Biochemist: The target is a winged helix-turn-helix transcriptional regulator from Streptococcus, with this sequence: MSVKQLHCQLKRLKTDFDLFASQLARTHDVEHLAGPQGQTLGYLYHHQDEEIFVKDIMREIGISKSVASSLMKRMEKNGFIALVASQKDKRYKQVVLTDLGLLKAEKLKTFFQVLHQNLLTGISQEDLAVAMKVMTQIHHNIQERNRNE

The starting nanobody, numbered sequentially along its chain, is: QVQLQESGGGLVQAGGSLTLSCAVSGLISSVKVVGWFRQAPGKEREFVAAIFLKEGFAYYTDSVKGRFTISRDNAKNTVFLQMNSLKPEDTAVYYCAAALDLGRPLSRYSSAADYWGQGTQVTVSS

Structure prediction before any mutation:
Amino acid sequence: MSVKQLHCQLKRLKTDFDLFASQLARTHDVEHLAGPQGQTLGYLYHHQDEEIFVKDIMREIGISKSVASSLMKRMEKNGFIALVASQKDKRYKQVVLTDLGLLKAEKLKTFFQVLHQNLLTGISQEDLAVAMKVMTQIHHNIQERNRNE
Amino acid sequence: QVQLQESGGGLVQAGGSLTLSCAVSGLISSVKVVGWFRQAPGKEREFVAAIFLKEGFAYYTDSVKGRFTISRDNAKNTVFLQMNSLKPEDTAVYYCAAALDLGRPLSRYSSAADYWGQGTQVTVSS
């Protein structure tokens, strides 16, 4: 296999994957939820019995205070969360899912299940492991070149 | 413009089962979520379960998970609460509630409910 053939296959795979994932996300009503909003929805979904604060989300997702502030504003504007006074200390506000947020979290869970099933049909765990090893090595080789140039 | 009518309450022995029904009428197309709440003597009203009418997704308070099932029949505009393995602590008046939007969650805010039924008594004897 030539380097040109590998490049063409990777480019086509990325293009086809992006199109498929975008269409699937639209079908599942979870467009634009693959990033931090989706991570936050999942975290809140699994911790509904606890008071969750912005600092907990910062720690869970690994984001700065300024990024978290912007994220909370965007999610609140989108109707996914509400900031409400803590029952334990009214000086602080906890982050809670709205019913829309809860529904989106459930749809997102289903989306990832369908995505996984569609991508891995006909692929053994052994073949997948080999493919991941190969891709990791190729990525490393490229990074070594970039670092030396 | 939305009316809710509960039925199916009664007296049952511990370990027994009951099915509650909530008939929804009026401007039914505006209802997004239907839920069940309960109020025991001397206690505050508490959330039991809710279902999204379009999607069919359901969620529950922890004390009833695995014992209670909420479901819907959209052809009959009815929501059901199947209560199994009943305990004396489940004794309460059960209220059906409807929300017209997907705002604050019914599980935390009963004020998110726009319409309420009159309630049906469930009594679980030991």

Structural biologist: Every structure and outcome here reflects a model's prediction of the interface rather than a laboratory measurement.

Biochemist: The first mutant is P105Y, in the binder's CDR3. The proline only grazes target L97, T98 and D99. What does tyrosine do?

Structural biologist: Predicted affinity decreases, so the starting design remains the incumbent. The mutant cannot be placed on the target with confidence, which leaves any explanation tentative. Proline restricts the backbone, and it may help shape this loop.

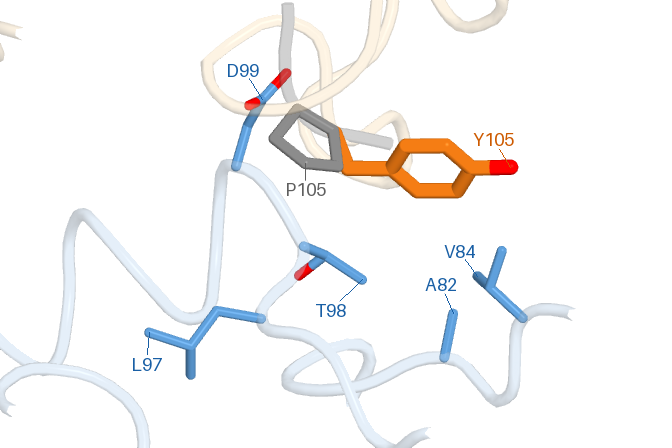
P105Y near target A82, V84, L97, T98 and D99, with the old side chain in gray, the new one in orange and target residues in blue. Each close-up shows one of several predicted models, with close polar atoms joined by dashes; a bond that most other predictions lack is treated as absent in the text.

Biochemist: What about G103R, also in CDR3? The glycine makes a backbone-to-backbone hydrogen bond with target D99.

Structural biologist: Predicted affinity increases, and G103R is carried forward. The arginine hydrogen-bonds to the backbone of target K77 and N78 and rests against G79. Meanwhile, the backbones of binder R104 and L106 pick up hydrogen bonds to target D99. Arginine's long reach probably adds an anchor at the end of a target helix, where backbone carbonyls tend to be available.

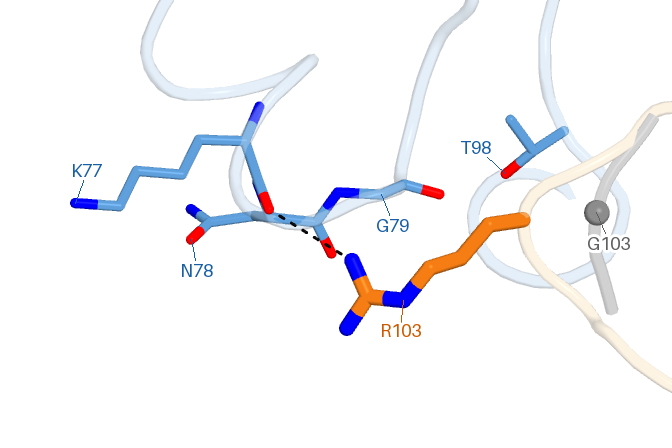
G103R with target K77, N78, G79 and T98.

Biochemist: Next door is R104K. Binder R104 bonds through its backbone to the backbone of target D99. How does lysine compare?

Structural biologist: Predicted affinity is essentially unchanged, and the incumbent keeps R104. The lysine only brushes target T98 and D99, and binder R103 loses its bond to target N78. Those losses hardly register, suggesting that either long, positive side chain can serve here.

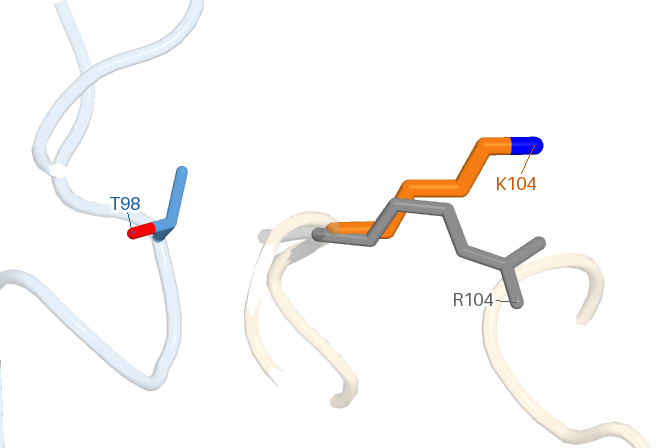
R104K beside target T98.

Biochemist: Then R103N, replacing the arginine that contacts target K77, N78 and G79. What happens with a smaller polar residue?

Structural biologist: There is a decrease in predicted affinity, so arginine stays. Asparagine makes only glancing contact with target T98. Binder Y59 settles against target D99, but binder R104 loses its backbone bond to that residue. Asparagine can donate hydrogen bonds, yet seems too short to reach the helix end.

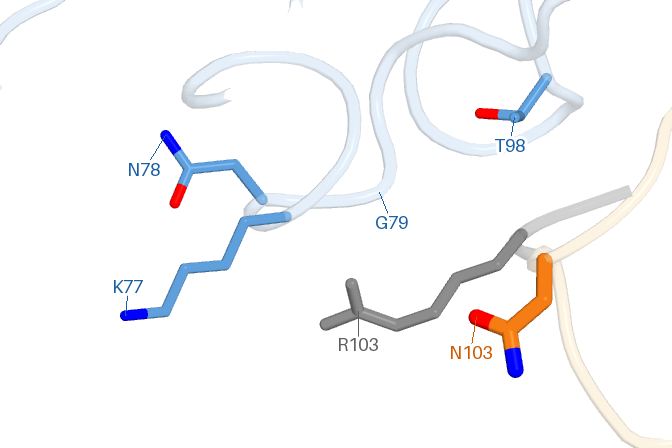
R103N with target K77, N78, G79 and T98.

Biochemist: Now L106A in CDR3. The leucine's backbone hydrogen-bonds to target D99. What follows from trimming its side chain?

Structural biologist: Predicted affinity increases, making G103R/L106A the incumbent. Alanine keeps the backbone bond. Binder F57 shifts from target L102 to K107, and binder Y109 leaves target V84. These rearrangements don't clearly explain the gain, though a smaller residue may let the loop settle more comfortably.

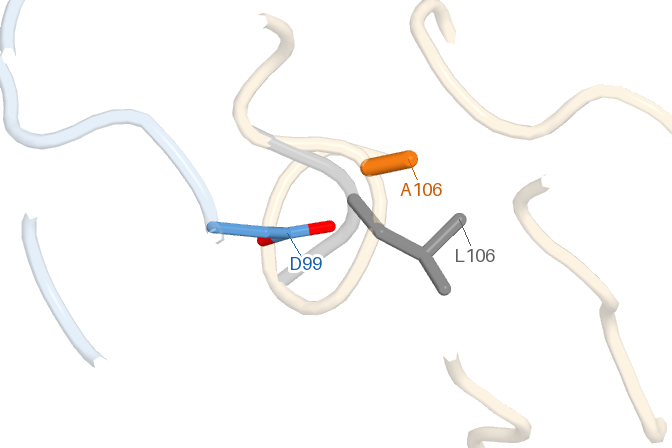
L106A beside target D99.

Biochemist: Over in CDR2, binder F52 lies against target D99, L102 and L103. How does F52D fare?

Structural biologist: Predicted affinity decreases sharply, and the change is dropped. The aspartate scarcely reaches target L103. Binder E55 gains a salt bridge with target K107, and binder D62 moves away from the like-charged target D49, but neither compensates. The likely cost is losing hydrophobic cover over the leucines while bringing a negative charge near target D99.

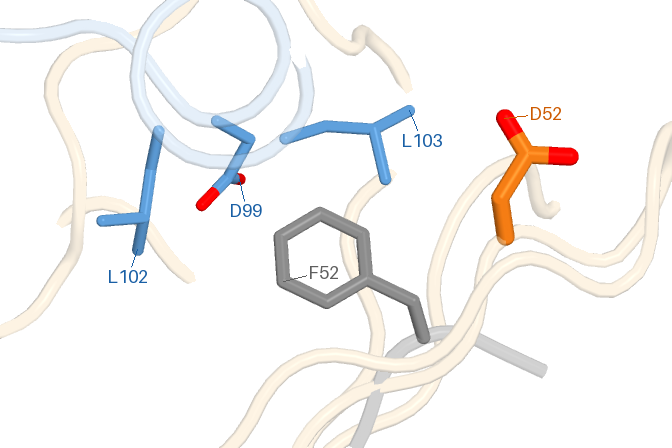
F52D with target D99, L102 and L103.

Biochemist: And F52V, which puts a small hydrophobic residue in place of that same ring?

Structural biologist: This also decreases predicted affinity, though less severely, so F52 stays. Valine makes no consistent contact with the target, and binder F57 moves from target K107 back to L102. Being hydrophobic is apparently insufficient without the length to reach the helix.

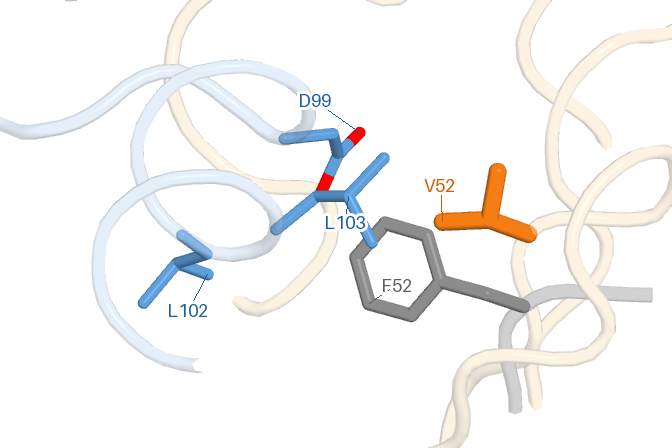
F52V with target D99, L102 and L103.

Biochemist: Back in CDR3, the incumbent's P105 lightly touches target V96, L97, T98 and D99. What does P105K give?

Structural biologist: A large decrease in predicted affinity, and the incumbent stands. No reliable pose emerges, so I can't point to particular contacts. Swapping a compact, rigid ring for a flexible, charged chain might unsettle the loop.

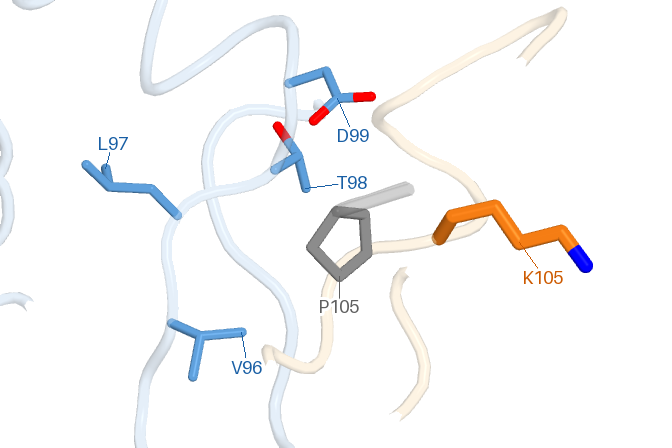
P105K, with the mutant laid onto the earlier design's pose, near target V96, L97, T98 and D99.

Biochemist: What about the opposite charge, P105E, replacing those same light proline contacts?

Structural biologist: Predicted affinity decreases here too, by less than with lysine, and proline is retained. The glutamate does lie against target V84, but a valine offers nothing to pair with its charge. Since both charges fare poorly, losing proline's shape is a plausible common cause.

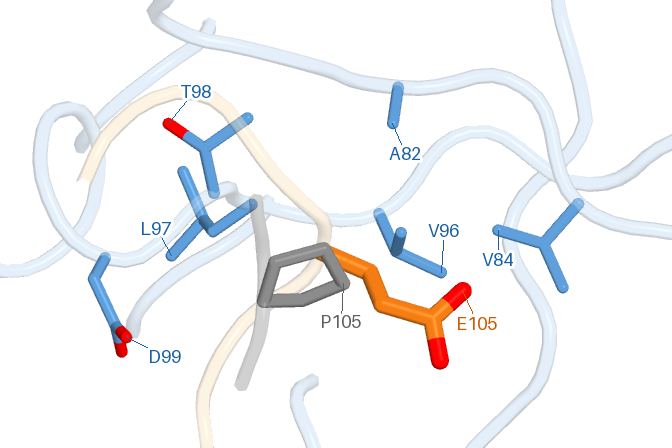
P105E with target A82, V84, V96, L97, T98 and D99.

Biochemist: P105Y comes up again, now on the G103R/L106A background, where the proline skims target V96 through D99. What is the result?

Structural biologist: Again predicted affinity decreases, and the mutant is set aside. Tyrosine makes only faint contact with target D99, and binder R103 loses its bond to the backbone of target K77. That fits the idea that proline helps position neighboring residues.

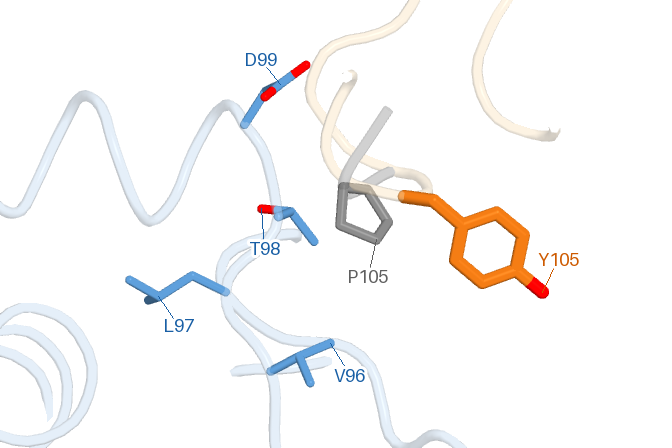
P105Y with target V96, L97, T98 and D99.

Biochemist: In CDR2, binder Y59 hydrogen-bonds to target Q48 and sits against target L102. What does Y59V do?

Structural biologist: It leaves predicted affinity about where it was, so the incumbent keeps tyrosine. Valine gives up the hydrogen bond but still contacts target L102. Binder F57 trades target K107 for L102, and binder Y109 regains target V84. The hydrogen bond seems dispensable, or else the rearranged packing offsets its loss.

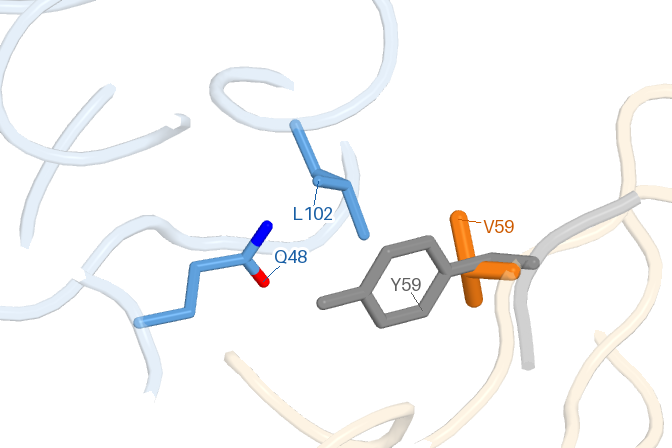
Y59V with target Q48 and L102.

Biochemist: Next is A99K in CDR3. Binder A99 makes only marginal contact with target D99. How does lysine fare?

Structural biologist: Predicted affinity increases, and the incumbent becomes A99K/G103R/L106A. The lysine forms a salt bridge with target D99, and binder R108 gains a hydrogen bond to the backbone of target Q48. The benefit probably comes from giving that aspartate a positive partner where alanine offered almost nothing.

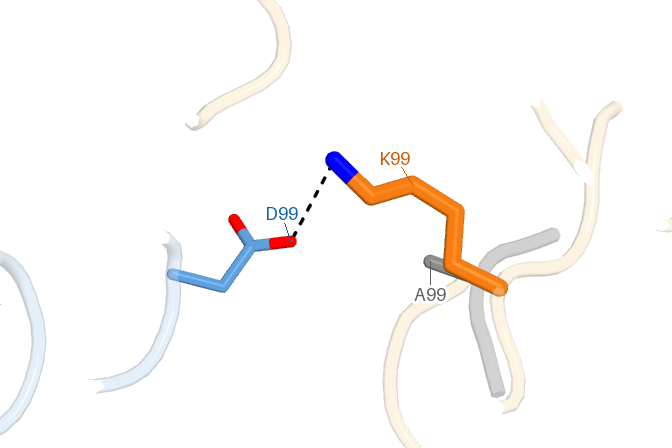
A99K beside target D99.

Biochemist: Binder L102, in CDR3, both packs against target D99 and L100 and hydrogen-bonds to them, backbone to backbone. What about L102I?

Structural biologist: There is no appreciable change in predicted affinity, and leucine stays. Isoleucine preserves the same bonds and packing. Binder P105 and A106 gain contact with target V96 and D99, respectively, while binder R108 loses its bond to target Q48. The position appears to accept either shape of aliphatic side chain.

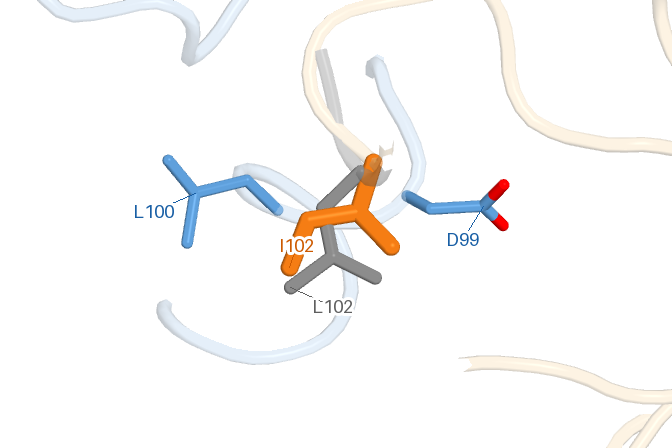
L102I with target D99 and L100.

Biochemist: Y109F removes a hydroxyl from the CDR3 tyrosine that now rests on target V96. Does that matter?

Structural biologist: Predicted affinity decreases, so Y109 is kept. Phenylalanine still rests on target V96, while binder K99 adds packing against target D99 and the backbone of binder S107 gains a hydrogen bond to it. The contacts don't account for the decrease, although the comparison suggests the hydroxyl has some role.

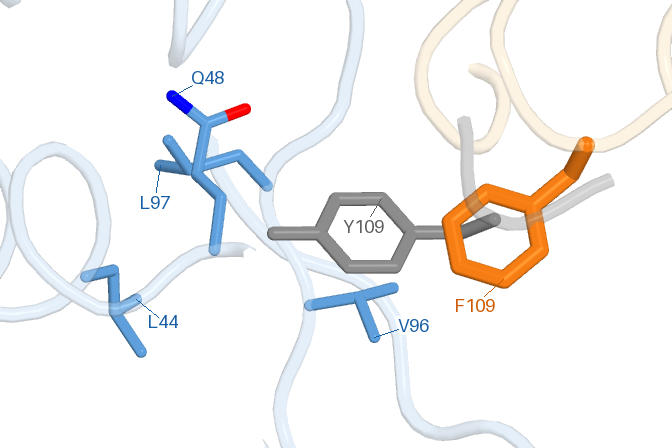
Y109F with target L44, Q48, V96 and L97.

Biochemist: In this incumbent, binder F52 contacts target D99 and L103. What happens with F52L?

Structural biologist: Predicted affinity holds roughly level, and the incumbent retains phenylalanine. Leucine reaches both of the same target residues. Binder Y59 gains packing against target D99, and binder R108 loses its bond to target Q48. Taken with valine and aspartate, this suggests that hydrophobic reach matters more than aromaticity.

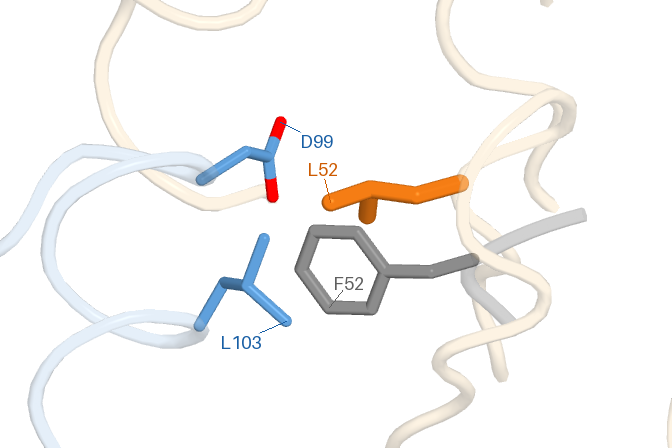
F52L with target D99 and L103.

Biochemist: R103G restores the original glycine. The binder's arginine currently bonds to the backbone of target K77 and N78 and lies against target G79 and L100. What is the effect?

Structural biologist: Predicted affinity decreases steeply, so arginine stays. Glycine is left just grazing target T98, and binder R108 loses its bond to target Q48. Together with the asparagine mutant, this supports R103 as an anchor that remains important even with K99 and A106 present.

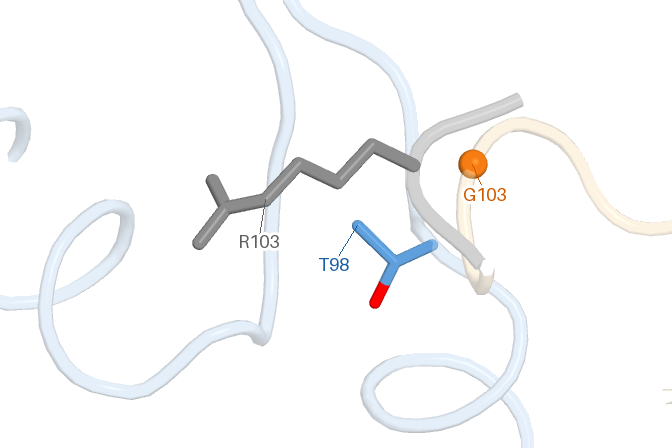
R103G near target T98, with the old binder laid onto the new pose.

Biochemist: Which design comes out best overall?

Structural biologist: A99K/G103R/L106A, which has a confidently modelled interface and much higher predicted affinity than the starting nanobody. Its sequence is: QVQLQESGGGLVQAGGSLTLSCAVSGLISSVKVVGWFRQAPGKEREFVAAIFLKEGFAYYTDSVKGRFTISRDNAKNTVFLQMNSLKPEDTAVYYCAAKLDLRRPASRYSSAADYWGQGTQVTVSS

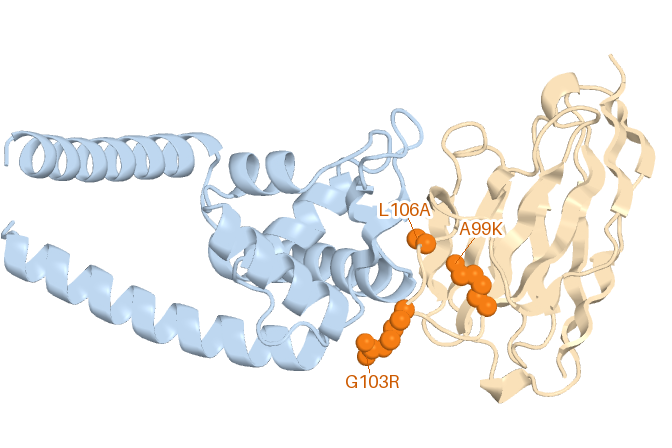
The whole final complex, with the target in pale blue, the binder in pale orange and side chains that differ from the start as orange spheres.

Biochemist: So what does this target want from a binder?

Structural biologist: The predictions favor an interface centered on target D99. In CDR3, binder K99 supplies a salt bridge to it, while binder L102 and R104 engage its backbone. Isoleucine is tolerated at binder position 102 and lysine at 104. Binder position 103 favors arginine, long enough to bond to the backbone of target K77 and N78.

The rest of that loop favors proline at 105, which lies against target A82 and V84 in the final model, and a small alanine at 106, whose backbone pairs with target L97. Binder Y109 covers target V96 and does better with its hydroxyl.

In CDR2, the predictions favor a sizeable hydrophobic residue at 52, either phenylalanine or leucine, against target L103. Binder F57 and Y59 extend the packing over target L102, though valine can stand in at 59.

They argue against a short or acidic residue at binder position 52, a short one at 103, phenylalanine at 109, and replacing P105 with a charged or bulky aromatic residue.